# Minibinder variants against Streptomyces DsbA

The target is the disulfide bond formation protein DsbA from Streptomyces.

Target sequence: MSDSTPAAPVVLDVWCELQCPDCHHALTDVHALRARYGDRLEIRLRHFPLEKHKHAYAAAQAAEEAVVQGSGWPYIEAVLARTGDLGARGEKLLVEVAGELGLDAEEFDTALIDGRHMLIVDADQAEGKAIGVTGTPTYVIGGERLDGGKSQDGLRARIEEIADRLLAERG

Starting binder sequence: QEERAIRRWTRALRRFKERLELLKAAGVKLNTVYVAAKMKRFAKKYKRFKKSSGDSKEFKEFAKVFEEVLKIVSQ

This is the structural model for those sequences.
Amino acid sequence: MSDSTPAAPVVLDVWCELQCPDCHHALTDVHALRARYGDRLEIRLRHFPLEKHKHAYAAAQAAEEAVVQGSGWPYIEAVLARTGDLGARGEKLLVEVAGELGLDAEEFDTALIDGRHMLIVDADQAEGKAIGVTGTPTYVIGGERLDGGKSQDGLRARIEEIADRLLAERG
Amino acid sequence: QEERAIRRWTRALRRFKERLELLKAAGVKLNTVYVAAKMKRFAKKYKRFKKSSGDSKEFKEFAKVFEEVLKIVSQ
């Protein structure tokens, strides 16, 4: 049974929201981790819209629509690069970025209006609160919560330490 | 055509209503900033569609669903 099944990847949950500048800066670590571990590490974005960021909730739903349309991470990264513009323009930016990436902008706007992704976003936020997430970005790997933000000294190294341990335990 | 646009927005509003009903049934607190923004967009369409097609069957259905959503968000 287990001899013929590929080992499951280690999962890194990144609790974030798209109006957060610290989440934009975290992309450097996400890219480095993806390059180092490849398919052995699954990096998942978990929605945690902060109340102080008025458009984060809509942006989380937009990220889900981008996933449905096949371009989740490219969309997430494009919006994160423009957090100030998102703050000023809101959902107009979200639909515009979808169009810039060649996604179905009309369906995208409809998704932001009809609330089709509200339940997924709310479920993520509730889970984040239950495990003690209070800000973004927050990382969870191997049951350990690692608080991010402006100070990221040693954070990637700690994630790598946990990932390496978990991968060694599976192998 | 205007009738096609009214039907499309009515479908979106009906889906929105269903999501709100599910969240309320689960005891989940609504995101008031987001909900208010959506209600403003629907209210703008209400005014436009009433002016353009106020006597139509399509507008009467849209208006009915809009009133149902208003009741949900006002609780």

All structures and binding outcomes here are computational predictions, and none has been measured.

## 1. p.Val33Thr

Val33, in binder helix 2, grazes target Lys54. Computed binding goes down, so the starting binder remains the working design. Thr33 packs against Lys54, while binder Leu23 loses contact with target Asp122. That loss may outweigh the local gain.

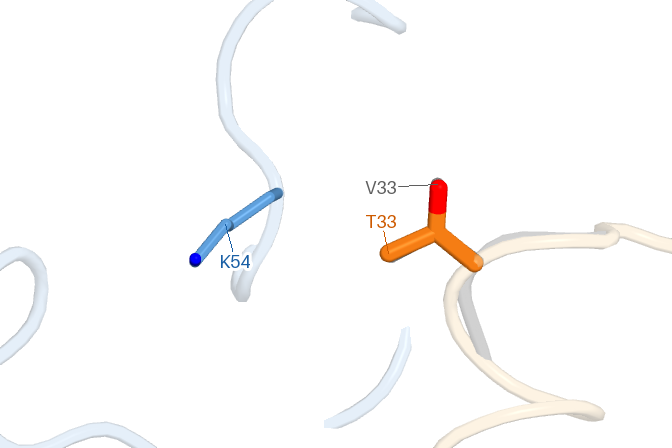
p.Val33Thr beside target Lys54, with the old side chain gray, the new one orange and target residues blue. Each close-up shows one of several predicted models, with close polar atoms joined by dashes; the text goes by what most predictions agree on, which may be fewer bonds.

## 2. p.Arg41Gln

Binder Arg41, in helix 2, forms salt bridges with target Glu91 and Asp109 and packs against Ile113. The variant is predicted to bind more weakly and is dropped. Gln41 only brushes Ile113. Shorter and uncharged, it cannot replace the salt bridges, which probably explains the decline.

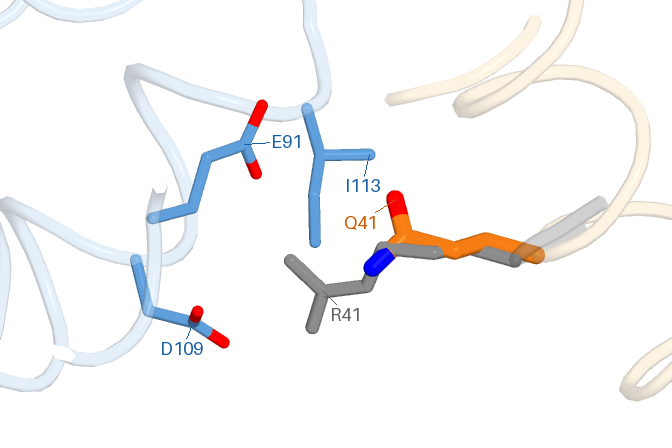
p.Arg41Gln with target Glu91, Asp109 and Ile113.

## 3. p.Arg15Asn + p.Arg19Tyr + p.Val28Lys + p.Val33Glu

In binder helix 1, Arg15 pairs with target Asp114 and Arg19 lies against Gly115 and Leu119. The binder's loop residue Val28 touches target Asp122, and its Val33 grazes Lys54.

The combination is predicted to be deleterious and is not kept. Asn15 hydrogen-bonds to Asp114, Tyr19 meets target Met118, and Lys28 and Glu33 find no steady partner. Binder Phe16 and Leu23 both leave Met118. Lost charge pairing and thinner packing may each contribute.

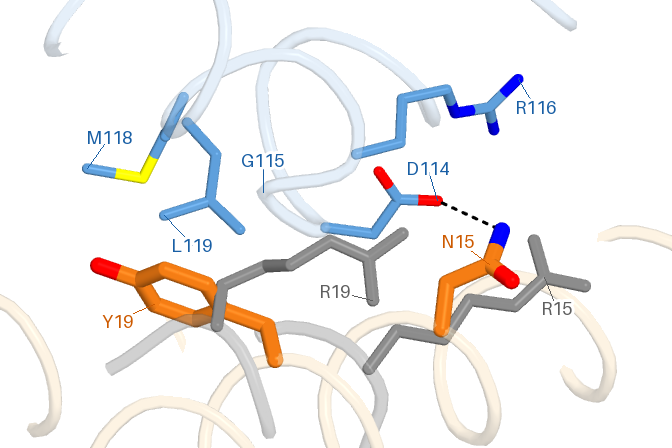
p.Arg15Asn and p.Arg19Tyr with target Asp114, Gly115, Arg116, Met118 and Leu119.

## 4. p.Arg19Leu + p.Leu23Tyr + p.Val33Thr + p.Tyr34Phe

Binder Arg19 contacts target Gly115 and Leu119, Leu23 (helix 1) covers Met118, Leu119 and Asp122, and Val33 grazes Lys54. Binder Tyr34 (helix 2) packs against target Tyr57, Ala58, Gln61 and Met118, hydrogen-bonding to Gln61 and the Leu112 backbone.

Computed binding goes up, and all four mutations enter the working design. Phe34 retains Met118, Leu19 and Tyr23 touch the target lightly, and Thr33 has no steady contact. Binder Arg8 gains salt bridges to target Asp104 and Glu107. These may help, but the sparser contacts at the mutated sites do not explain the gain, and no single mutation can be credited.

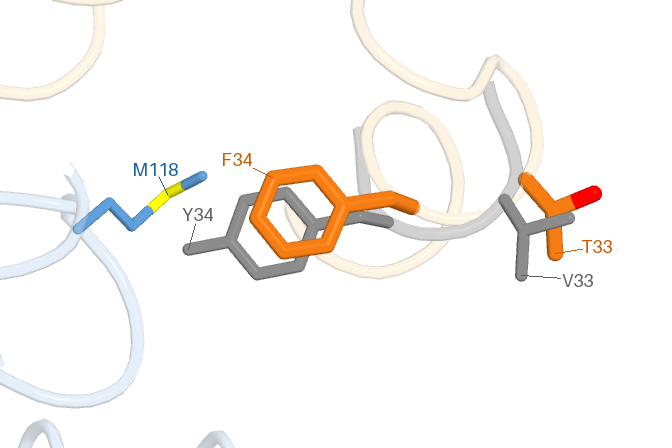
p.Tyr34Phe and p.Val33Thr with target Met118, the old binder superimposed on the new pose.

## 5. p.Trp9Val + p.Val65Gln

Trp9, in binder helix 1, hydrogen-bonds to target Glu106 and packs against Asp109, Thr110 and Ile113. Binder Val65, in helix 3, has no steady target contact. The pair is expected to hurt and is discarded. Neither new residue engages the target, and binder Arg8 loses its bridge to Asp104. Valine is probably too small to span the surface that the indole ring covers.

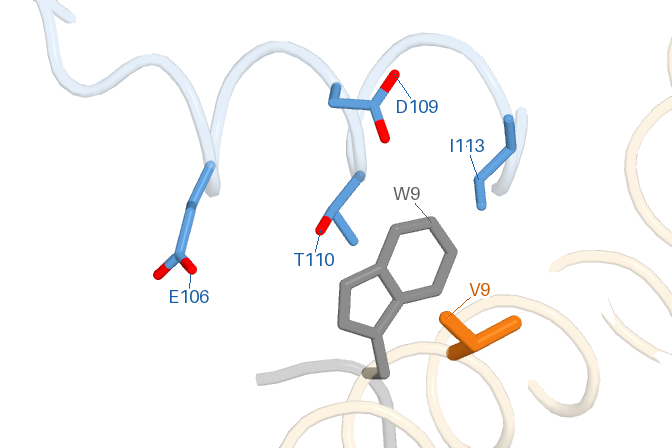
p.Trp9Val with target Glu106, Asp109, Thr110 and Ile113.

## 6. p.Arg8Lys + p.Ala12Lys + p.Arg15Tyr + p.Leu19His

All four sites lie in binder helix 1. Arg8 bridges to target Asp104 and Glu107, Ala12 sits against Thr110 and Asp114, Arg15 bridges to Glu107 and Asp114, and Leu19 skims Asp114, Gly115 and Met118.

Weaker binding is predicted, so the working design stands. The pose shifts, with Lys12 pairing with target Asp109 and His19 hydrogen-bonding to the Asp114 backbone. However, Lys8 only grazes target Glu106, and Tyr15 merely packs against Asp114. The new bonds apparently fail to offset the lost arginine salt bridges.

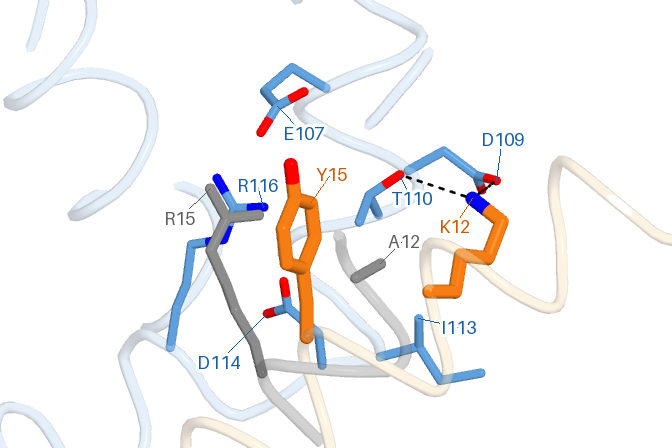
p.Arg15Tyr and p.Ala12Lys with target Glu107, Asp109, Thr110, Ile113, Asp114 and Arg116.

## 7. p.Arg8Tyr + p.Arg15Tyr + p.Phe16Asn + p.Arg41Ser

Binder Arg8, Arg15 and Arg41 together form salt bridges with target Glu91, Asp104, Glu107, Asp109 and Asp114. Phe16, in binder helix 1, rests against Asp114. Computed binding goes down sharply, and the variant is dropped. No reliable docking arrangement emerges. Removing so much positive charge opposite an acidic surface is a plausible cause, though losing the phenyl ring may also matter.

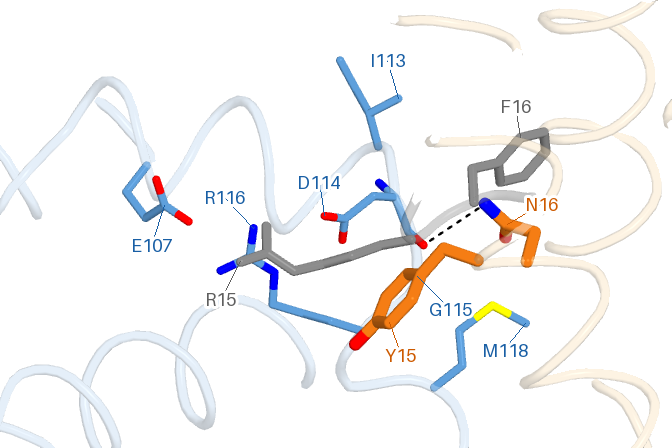
p.Arg15Tyr and p.Phe16Asn with target Glu107, Ile113, Asp114, Gly115, Arg116 and Met118.

## 8. p.Leu22Val + p.Lys38Gln

Binder Leu22 (helix 1) brushes target Leu119. Binder Lys38 (helix 2) pairs with target Glu91, hydrogen-bonds to the Leu112 backbone and packs against Ile113.

These mutations are predicted to destabilize the complex and are not retained. Val22 loses contact, while Gln38 keeps its packing and bonds to the Ile113 backbone instead. The salt bridges from position 38 to Glu91 and from binder Arg8 to Asp104 and Glu107 disappear, which may account for the result in this pose.

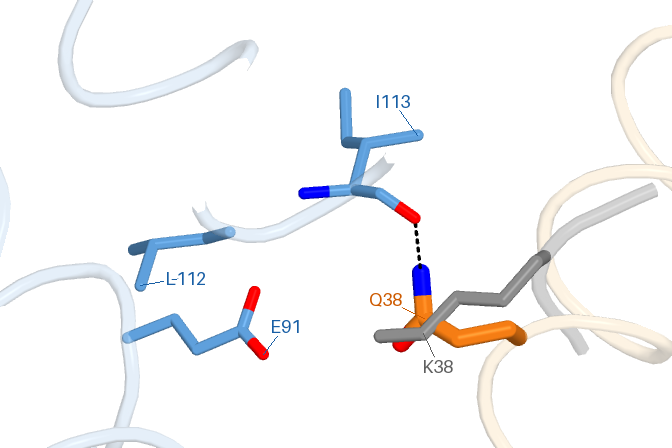
p.Lys38Gln with target Glu91, Leu112 and Ile113.

## 9. p.Arg8Leu + p.Leu30Asn + p.Phe34Met + p.Lys38Ala

Binder Arg8 pairs with target Asp104 and Glu107, Phe34 packs against Met118, and Lys38 engages Glu91, Leu112 and Ile113. Leu30, in a binder loop, has no steady partner.

The variant is predicted to bind more weakly and is set aside. Leu8 still packs against target Glu106, Glu107 and Thr110, and Met34 retains Met118. Ala38 only skims Ile113, and Asn30 stays unengaged. With much of the packing preserved, lost polar interactions are the likelier cause.

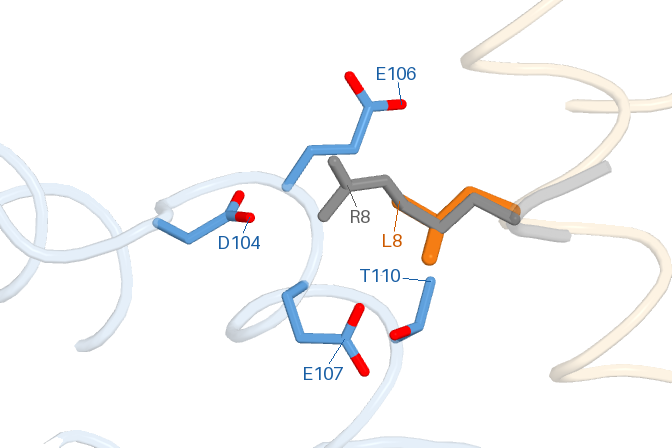
p.Arg8Leu with target Asp104, Glu106, Glu107 and Thr110.

## 10. p.Arg8Leu + p.Phe42Glu

Binder Arg8 bridges to target Asp104 and Glu107, and Phe42, in binder helix 2, lies against target Ile113. The pair is predicted to be strongly deleterious, leaving the working design unchanged. The binder cannot be placed with confidence. Both mutations make it less positive, probably weakening its attraction to this acidic face.

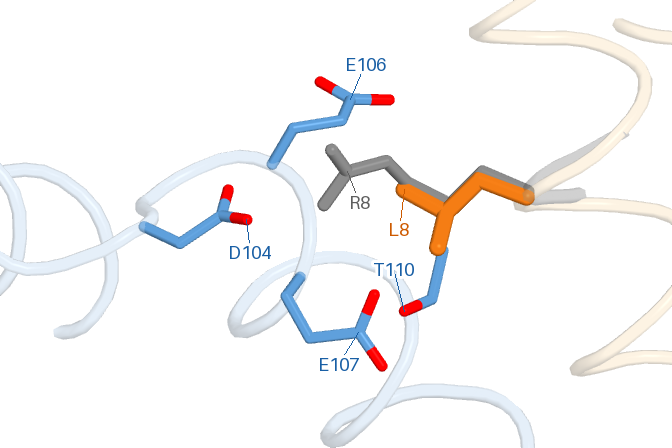
p.Arg8Leu with target Asp104, Glu106, Glu107 and Thr110, the variant superimposed on the earlier design's pose.

## 11. p.Ala25Lys + p.Ile72Val

Neither binder Ala25 (helix 1) nor Ile72 (helix 3) steadily touches the target. The mutations are predicted to be about neutral and are not carried forward. Both replacements also stay clear of the target, suggesting that added positive charge does little without a partner in reach.

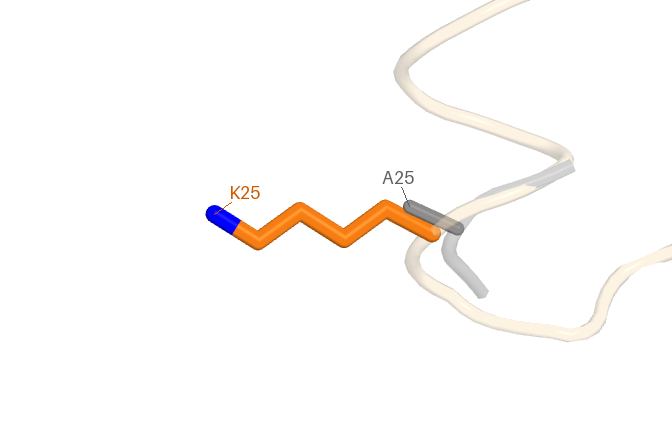
p.Ala25Lys, with no target residue near enough to draw.

## 12. p.Phe42Lys

Binder Phe42 packs against target Ile113. Computed binding goes up greatly, and this variant becomes the working design. Lys42 preserves the packing and adds a hydrogen bond to the Ile113 backbone. The pose shifts: binder Arg4 pairs with target Glu106, while Arg8 leaves Asp104 and Glu107 and gains bonds to Asp109 and Thr110.

Lysine probably suits this site because its hydrocarbon stem can lie against isoleucine while its amine reaches a backbone carbonyl. Its charge also complements the acidic surroundings.

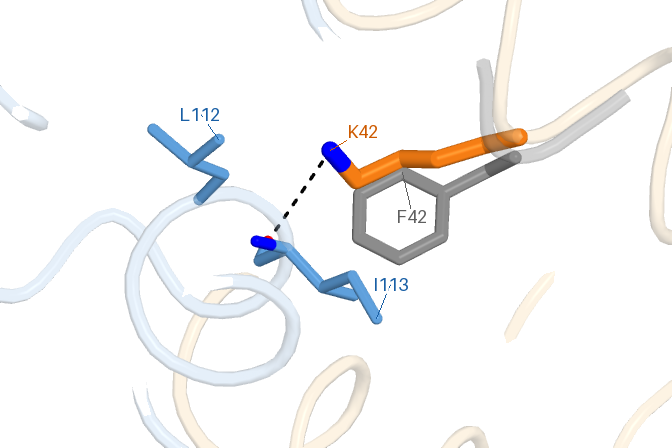
p.Phe42Lys with target Leu112 and Ile113, the old binder superimposed on the new pose.

## 13. p.Ala12Ile + p.Arg15Val + p.Tyr23His + p.Arg41Leu

Binder Ala12 sits against target Ile113 and Asp114, Arg15 pairs with Asp114, and Arg41 with Glu91 and Asp109. Binder Tyr23 covers target Met118 and Leu119 and hydrogen-bonds to Asp122.

The set is expected to hurt badly and is discarded. In a shifted pose, His23 reproduces the tyrosine's contacts, and Ile12, Val15 and Leu41 all pack against the target. The salt bridges at positions 15 and 41 vanish, as do those from binder Arg4 and Arg8 to Glu106. Hydrophobic contact appears to be a poor substitute here.

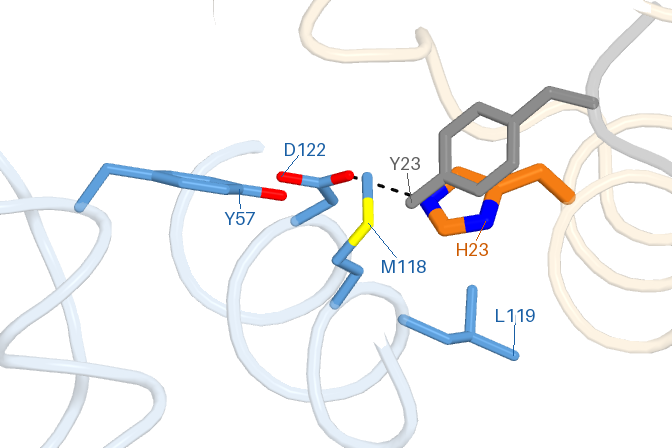
p.Tyr23His with target Tyr57, Met118, Leu119 and Asp122.

## 14. p.Arg8Phe + p.Leu22Met + p.Arg41Pro + p.Lys42Glu

Binder Arg8 bridges to target Glu106 and Asp109, Leu22 brushes Leu119, Arg41 bridges to Glu91 and Asp109, and Lys42 bonds to the Ile113 backbone. Far weaker binding is predicted, and the working design is retained. The variant yields no dependable pose. Likely contributors are the lost arginines, a glutamate that cannot donate the lysine's hydrogen bond, and a proline that may distort helix 2.

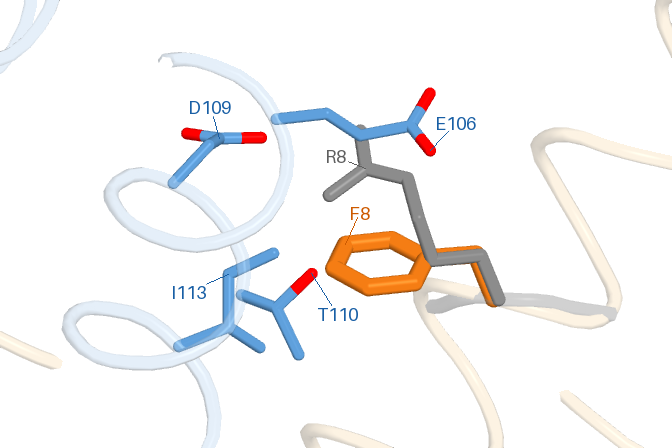
p.Arg8Phe with target Glu106, Asp109, Thr110 and Ile113, the variant superimposed on the earlier design's pose.

## 15. p.Ala37Gln + p.Lys38Gln

Ala37, in binder helix 2, grazes target Lys54. Binder Lys38 now packs against target Tyr57 and Met118 and hydrogen-bonds to Gln61 and the Leu112 backbone.

The pair is predicted to stabilize the complex and joins the working design. Gln37 hydrogen-bonds to the Lys54 backbone and Gln38 to target Glu91, while binder Asn31 and Thr33 gain packing on Tyr57 and Lys54. Unlike in variant 8, replacing Lys38 sacrifices no salt bridge, which may explain the different outcome. The two glutamines' contributions cannot be separated.

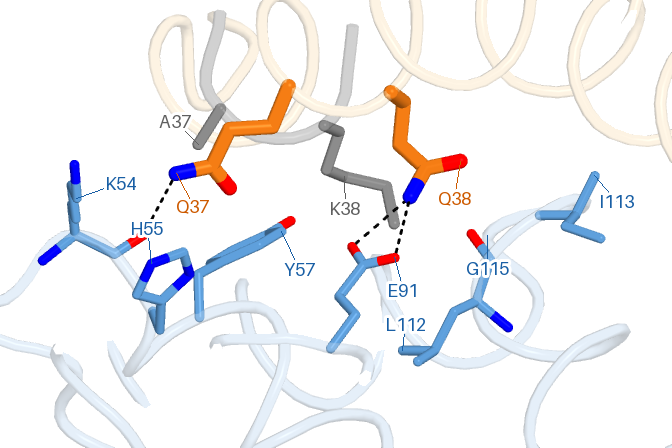
p.Ala37Gln and p.Lys38Gln with target Lys54, His55, Tyr57, Glu91, Leu112, Ile113 and Gly115.

## The final design

Variant 15 is the best overall, carrying p.Arg19Leu + p.Leu23Tyr + p.Val33Thr + p.Tyr34Phe + p.Ala37Gln + p.Lys38Gln + p.Phe42Lys. It is predicted to bind far more tightly than the starting binder, with a confidently modelled interface.

Final binder sequence: QEERAIRRWTRALRRFKELLELYKAAGVKLNTTFVAQQMKRKAKKYKRFKKSSGDSKEFKEFAKVFEEVLKIVSQ

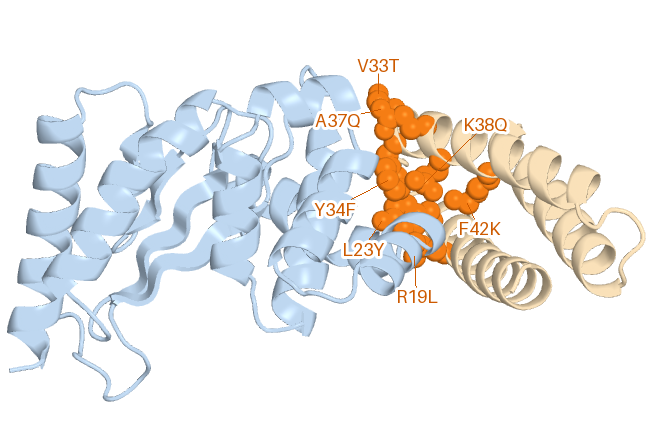
The final complex, with the target pale blue, the binder pale orange and side chains that differ from the start as orange spheres.

## What the target wants from a binder

The predictions favor long, positive side chains facing the target's acidic residues: binder Arg8 at Glu106 and Asp109, Arg15 at Asp114, and Arg41 at Glu91 and Asp109. Every variant replacing one of these lowers computed binding, although only Arg41 is tested alone. Lysine at position 42, bonding to the target's Ile113 backbone, is the clearest single predicted gain.

The models also favor nonpolar cover, with binder Trp9 and Ala12 on Ile113, Leu19 and Tyr23 over Met118 and Leu119, and Phe34 against Tyr57, Ala58, Gln61 and Met118. Binder Tyr23, Gln37 and Gln38 supply hydrogen bonds to target Asp122, the Lys54 backbone and Glu91, respectively. Support for these choices comes from combined mutations and modelled contacts.

The predictions argue against trading the interface arginines for uncharged residues, shrinking Trp9, or placing glutamate at position 42.